Interviewer: The target is a hemerythrin-like domain-containing protein from unclassified Acidobacteriota.

Target sequence: MELESRSNSMKQDSTKSLLEEDHASLGGLIEELCAALDGSDVARSFALLDLVWARLAVHIRAEHLCLFPAILDAAKQLSSRRADAPQFDEAQSAISRLRRDHDFFMRELAGAVNTMREIKSSSDTRLVEERLLDVRQTISTIKACLEKHNKLEEEQIYRWPTVLLNLEQQAHLAECVRREIENMPPRFASPS

Starting minibinder: MVEKLRKLNEELKEKGASFNQIAEALRSLLEEYIKENENGDYEEIEEARDAVFELVFDLYAKQ

Backbone model:
């Protein structure tokens, strides 16, 4: 029967599960980054910061290119529909807030990367110590804000595809998201 | 606005501006646009935000 095949193949492909797994992976990388910064391990801190920035940017891009358009298009068309689905204005307002958060994260991370480049090129140990503390504070702020941001997504926005889209649309969205979260800059690409 | 952002990116790249210089210039232009259009069309504002994100991402990916 077709139900067995569907059940076995779909568990790993939902948009919600893909993006939540990516949230958990990012959280782990941020914890490693904090530990490296606390240990004043400049080289490891830079490598982890670069990876965190790339992973978060790719995650955000998947949302901007795949998730958010799918939600907004469906909410706009669903003018007379499911009681548990968001209205278009509600979806637009929530997504606008998420985009503002994304702007904040990406700007702060880019600044931290620039500071780490200055650290790497400096022999002034006092300056290095001050700049590492600046980066550490920036990462702490991002970590706290990102935890709240991710919770909102997981509890609300990531559920919307299941109430706005049919199963074929949900599968198409999940494939878009999967493709984009794997689309890392070449310097992070795994050999295939 | 999207076209203005793209044109600025190309101009600064041709002038040899650094990644951070270009990213900050694009963000500043976006911030000015948003401030001038506080009661404007949210879809146009979000389109501009997406354009800046994509431009900065492309710059970063080439580092």
């Amino acid at each position: 029967m077709e139900l067995e095949s569907r059940s076995n193949s779909m568990k790993q492909d939902s948009t919600k599960s893909l993006l939540e797994e990516d949230h958990a992976s990012l959280g782990g990388l941020i914890e490693e980054l904090c530990a490296a910064l606390d240990g004043s391990d400049v080289a490891r801190s830079f490598a982890l910061l670069d990876l965190v920035w790339a992973r978060l940017a790719v995650h955000i891009r998947a949302e901007h290119l795949c998730l958010f358009p799918a939600i907004l298009d469906a909410a706009k068309q669903l003018s007379s529909r499911r009681a548990d689905a968001p209205q278009f204005d509600e979806a637009q307002s929530a997504i606008s807030r998420l985009r503002r958060d994304h702007d904040f994260f990406m700007r702060e991370l880019a600044g931290a990367v620039n500071t780490m480049r200055e650290i790497k090129s400096s022999s002034d140990t006092r300056l290095v110590e001050e700049r590492l503390l600046d980066v550490r504070q920036t990462i702490s702020t991002i970590k706290a804000c990102l935890e709240k941001h991710n919770k909102l997504e997981e509890e609300q926005i990531y559920r919307w595809p299941t109430v706005l889209l049919n199963l074929e649309q949900q599968a198409h969205l999940a494939e878009c998201v999967r493709r984009e979260i794997e689309n890392m800059p070449p310097r992070f690409a795994s050999p295939s | 606005m999207v076209e203005k952002l793209r044109k600025l990116n190309e101009e600064l790249k041709e002038k040899g501006a650094s990644f951070n210089q270009i990213a900050e210039a694009l963000r500043s232009l976006l911030e000015e646009y948003i401030k001038e259009n506080e009661n404007g069309d949210y879809e146009e504002i979000e389109e501009a935000r997406d354009a800046v994100f994509e431009l900065v991402f492309d710059l970063y990916a080439k580092q």

Designer: Every structure and binding outcome here comes from computation, not measurement.

Interviewer: What does the replacement Y60W do?

Designer: Binder Y60 hydrogen-bonds to target D50 and R187 and lies against W53 and A54. With tryptophan, predicted affinity decreases, so the starting design remains the reference. W60 touches target D50 and W53, but only the backbone bond to R187 survives. Losing the hydroxyl may be the cost.

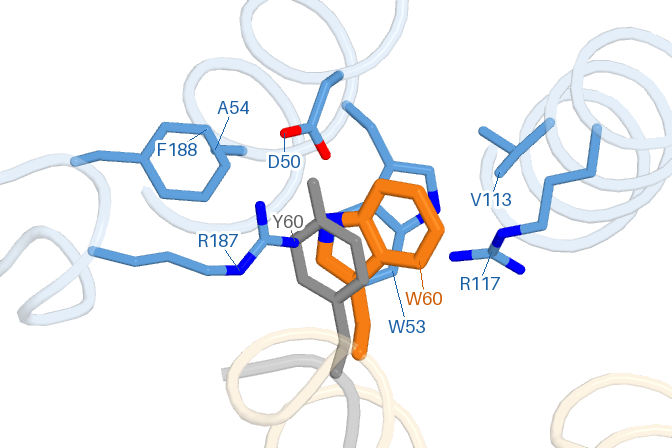
Binder Y60W near target D50, W53 and R187, with the old side chain gray, the new one orange and target residues blue. In every panel, a dashed line is a polar contact in that particular model; the discussion ignores those that don't recur across predictions.

Interviewer: And E54K?

Designer: Binder E54 forms a salt bridge with target R61. Predicted binding is greatly reduced, and the replacement is dropped. The variant cannot be placed reliably, perhaps because lysine and arginine repel each other.

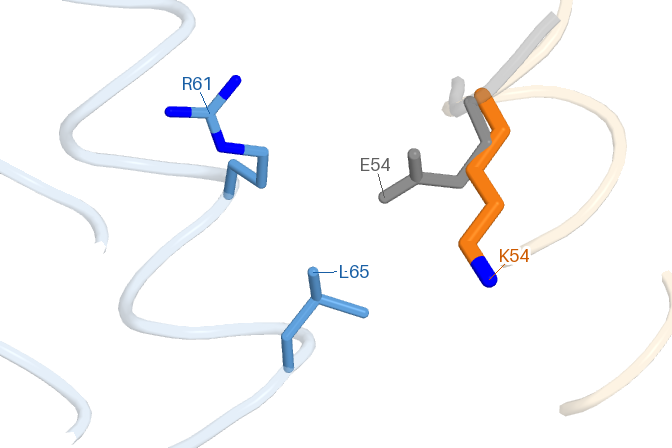
Binder E54K with target R61 and L65.

Interviewer: What about N20Y, on the binder's second helix?

Designer: N20 hydrogen-bonds to target N114. The variant is a better predicted binder and becomes the reference. Y20 spreads across target A110, G111 and N114; the small alanine and glycine probably leave room for a ring to cover the helix surface.

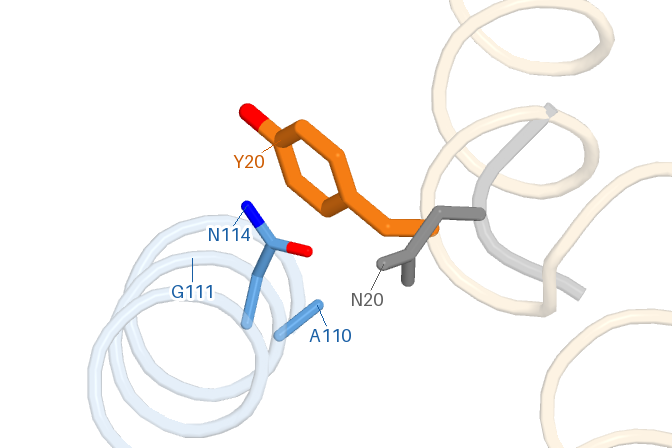
Binder N20Y with target A110, G111 and N114.

Interviewer: How does F53Y fare?

Designer: Binder F53 nestles among target A57, I60, R61 and M106. Predicted affinity is far lower, so phenylalanine stays. Of those neighbours, tyrosine keeps only I60. Its hydroxyl probably fits poorly in this largely nonpolar site.

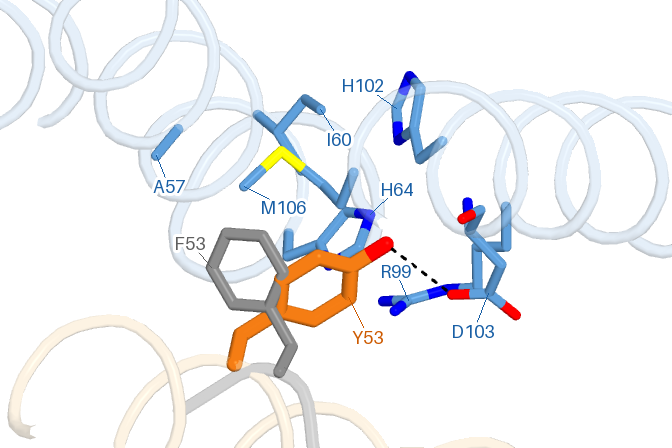
Binder F53Y with target A57, I60, H64 and M106.

Interviewer: Suppose Y20H, Y42Q and E46Q come together?

Designer: Binder Y20 covers target A110, G111 and N114, Y42 rests on Q92 and S96, and E46 pairs with R99. Predicted affinity decreases sharply, and the reference stands. H20 and Q42 make no lasting contact, while Q46 only grazes target R99. Lost ring contacts and lost charge could each contribute.

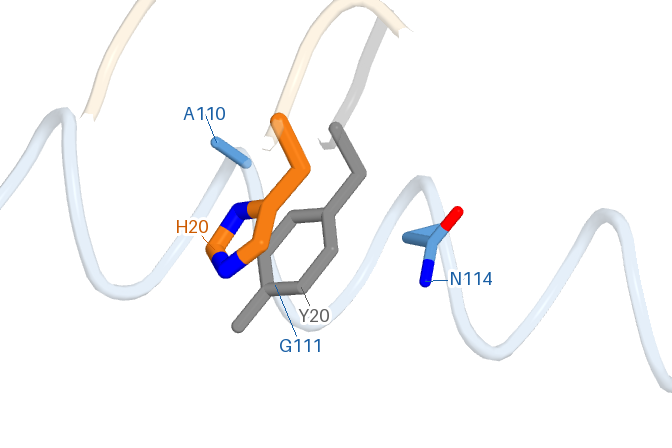
Binder Y20H with target A110, G111 and N114.

Interviewer: And F19M, E24N and F57S?

Designer: Binder F19 touches target A110, E24 forms a salt bridge with R107, and F57 lies against W53, A57, V58 and P185. This is a much poorer predicted binder and is set aside. No dependable arrangement emerges. Stripping away aromatic surface and a charge may remove too much, though no single replacement can be blamed.

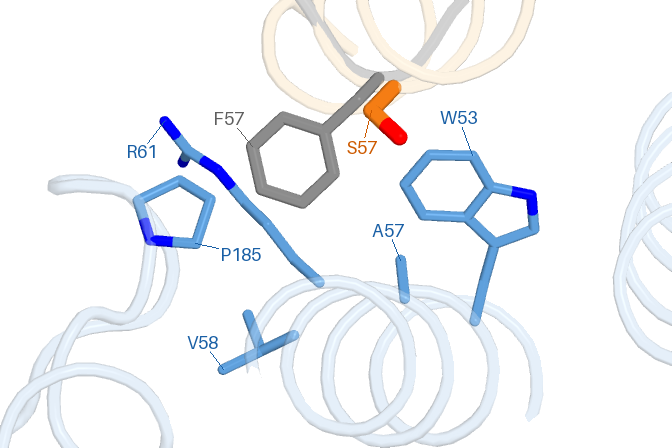
Binder F57S, overlaid on the earlier pose, with target W53, A57, V58 and P185.

Interviewer: What does Y60W do with Y20 present?

Designer: Binder Y60 now hydrogen-bonds to target D50, touches W53 and V113, and bonds to R187 through its backbone. Predicted affinity is lower, so tyrosine stays. W60 keeps these contacts except V113. A missing hydrogen bond cannot explain this result; the larger ring may simply fit this pose less well.

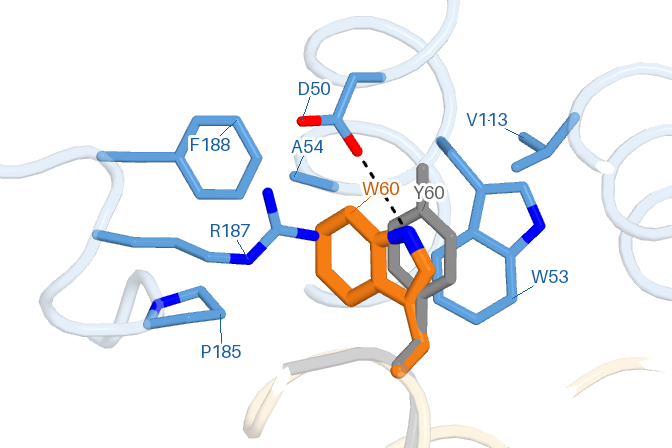
Binder Y60W with target D50, W53, V113 and R187.

Interviewer: What about E54D?

Designer: Binder E54 still pairs with target R61. Predicted binding is essentially unchanged, and the reference keeps glutamate. The shorter aspartate makes no persistent contact, so the bridge looks dispensable. That suggests E54K suffers mainly from its positive charge.

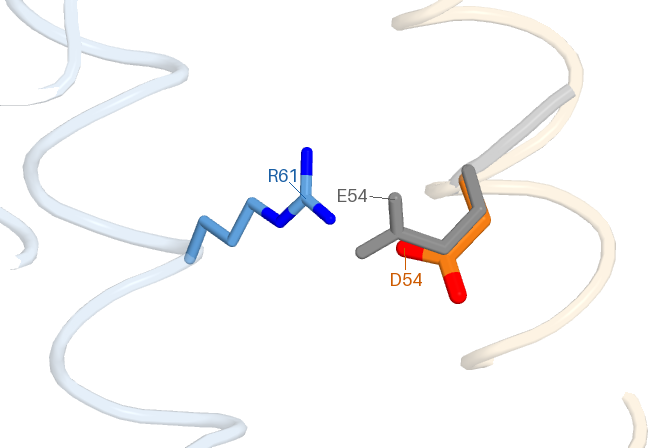
Binder E54D with target R61.

Interviewer: The next step combines E24F, F57Y and Y60F.

Designer: Binder E24 pairs with target R107, F57 touches W53, A57, V58 and P185, and Y60 hydrogen-bonds to D50. Predicted affinity decreases steeply, so none is kept. F24 finds no stable partner. Y57 moves toward target R61 and bonds to the N183 backbone, while F60 meets W53, A54, P185 and R187 but loses D50. The new contacts apparently fail to repay the lost ones.

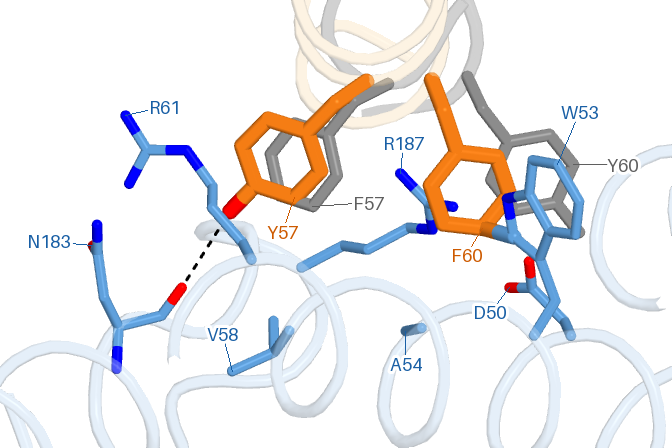
Binder Y60F and F57Y with target D50, W53, R61 and N183.

Interviewer: How about Y20S, V56R and Y60Q?

Designer: Binder Y20 covers the patch around target G111, V56 brushes W53, and Y60 contacts D50, W53 and V113. Predicted binding is strongly reduced, leaving the reference in place. S20 hydrogen-bonds to target N114 and Q60 to W53, but R56 only skims the surface near R107, whose salt bridges to binder E24 and E31 disappear. Small polar groups seem poor substitutes for rings, and the added positive charge may hurt too.

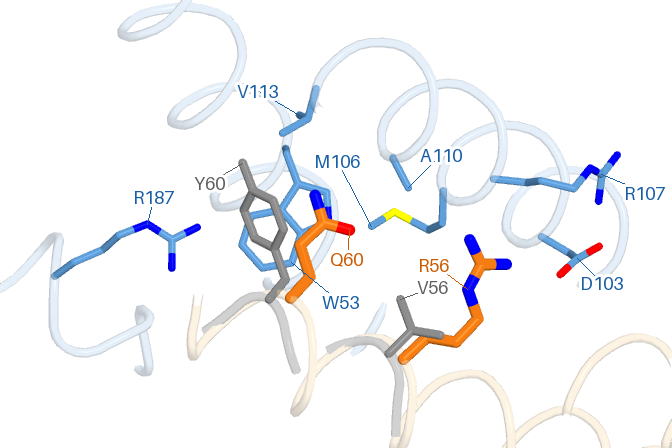
Binder Y60Q and V56R with target W53, D103, M106 and R107.

Interviewer: And E43R, D50E and V56I?

Designer: Binder E43 has no regular partner, D50 pairs with target R99, and V56 brushes W53. The result is a far poorer predicted binder and is discarded. E50 touches target H64 instead of R99, while R43 and I56 stay unengaged. Binder F53 also loses target M106, so the damage may spread beyond the broken salt bridge.

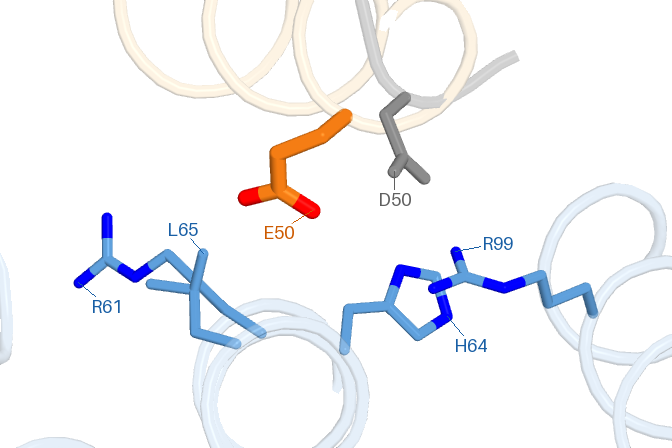
Binder D50E with target H64 and R99.

Interviewer: What happens with E24N, R27I and K62M?

Designer: Binder E24 pairs with target R107, R27 lies against that same arginine despite their like charges, and K62 grazes R187. Predicted affinity decreases, and the reference holds. N24 hydrogen-bonds to target R107, I27 rests against it, and M62 remains marginal. Giving up the salt bridge may outweigh relieving the repulsion.

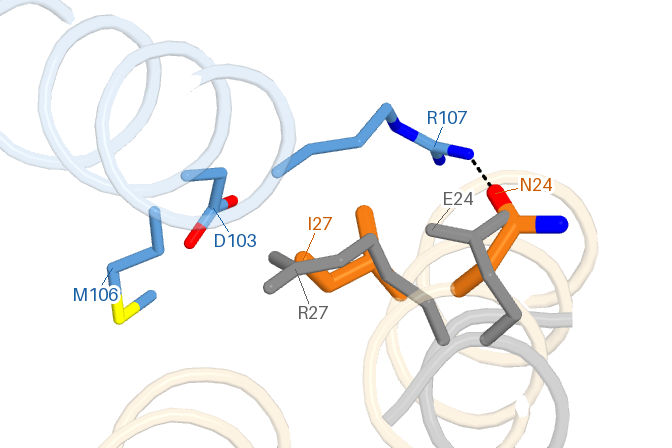
Binder R27I and E24N with target D103, M106 and R107.

Interviewer: What about S18D, R27F and Y60W?

Designer: Binder S18, in a loop, has no fixed partner, R27 crowds target R107, and Y60 contacts D50, W53 and V113. Predicted binding is greatly improved, and all three enter the reference. The binder shifts position. D18 forms a salt bridge with target R117, F27 lies across D103, M106 and R107, and W60 meets W53, A54, A57, V58 and P185. Binder Y20 now hydrogen-bonds to target D50. Since Y60W alone lowers predicted affinity, tryptophan may need this shifted pose, but no replacement can be credited separately.

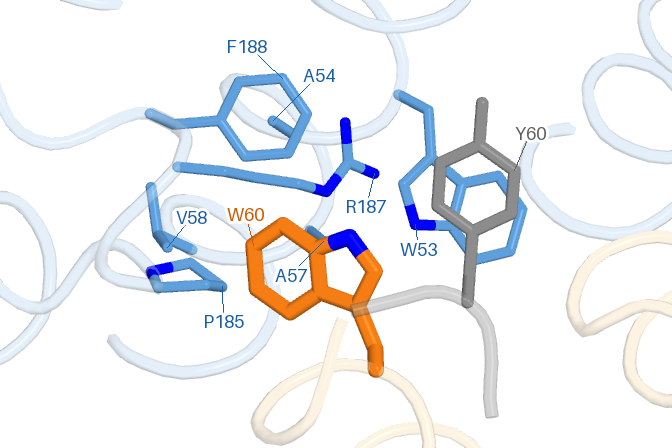
Binder Y60W with target W53, A54, A57, V58 and P185.

Interviewer: And Y20N, F27Y and Q63N?

Designer: Binder Y20 reaches target D50, W53, A110, V113 and N114, F27 spans D103, M106 and R107, and Q63 grazes R187. Predicted affinity is much lower, so these are rejected. The pose moves again, and binder D18 loses target R117. N20 keeps only target N114, Y27 retains its neighbours, and N63 stays peripheral. Losing the ring at position 20 is a plausible cause, consistent with the earlier N20Y step.

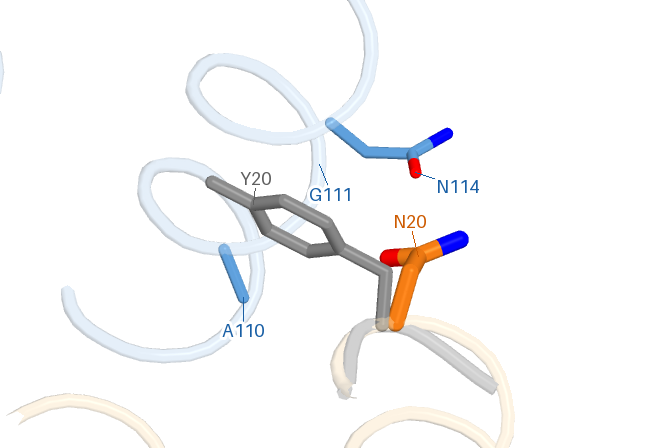
Binder Y20N, with the old binder overlaid on the new pose, beside target A110, G111 and N114.

Interviewer: What about Q21Y, F27D and V56L?

Designer: Binder Q21 brushes target N114, F27 covers D103, M106 and R107, and V56 rests against W53. Predicted binding is heavily reduced, and the reference stays. Y21 remains marginal, L56 leaves target W53, and D27 touches only R107. Binder E31 and I34 also lose target R100. Aspartate probably cannot cover target M106 as a ring does, and may be repelled by D103.

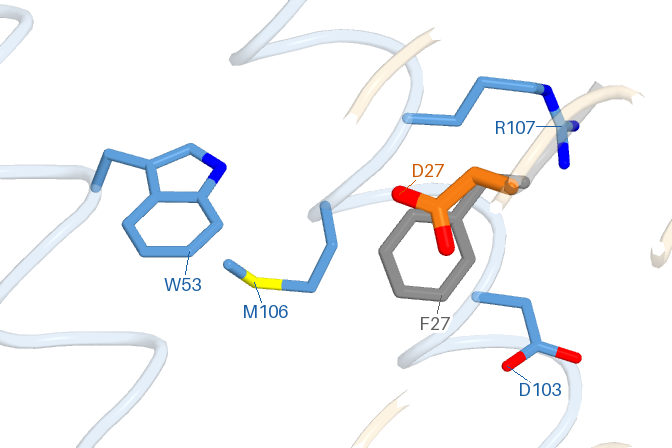
Binder F27D with target D103, M106 and R107.

Interviewer: Which design is best overall?

Designer: The one carrying S18D, N20Y, R27F and Y60W. Its predicted affinity is far higher than the starting design's, and its interface is modelled with confidence.

Final sequence: MVEKLRKLNEELKEKGADFYQIAEALFSLLEEYIKENENGDYEEIEEARDAVFELVFDLWAKQ

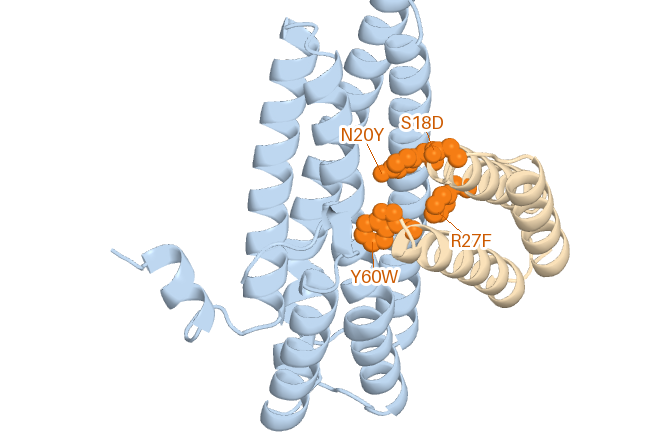
The final complex, with the target pale blue, the binder pale orange and side chains that differ from the start as orange spheres.

Interviewer: So what does this target want from a binder?

Designer: The predictions favor an aromatic core edged with acids. Binder F19, Y20, V56 and W60 gather around target W53, F27 and F53 meet M106, and F57 lies against A57 and R61. Single replacements support tyrosine at 20 and phenylalanine at 53; F27 and W60 are favored only in combination with D18.

Around that core, binder D18 pairs with target R117, E31 with R100 and R107, and E46 and D50 with R99, while binder R49 pairs with target D103. Position 54 accepts either acid.

The predictions argue against lysine at 54, tyrosine at 53 and tryptophan at 60 on its own. Trading interface rings for small polar side chains also looks unfavorable, although that evidence comes from combined replacements.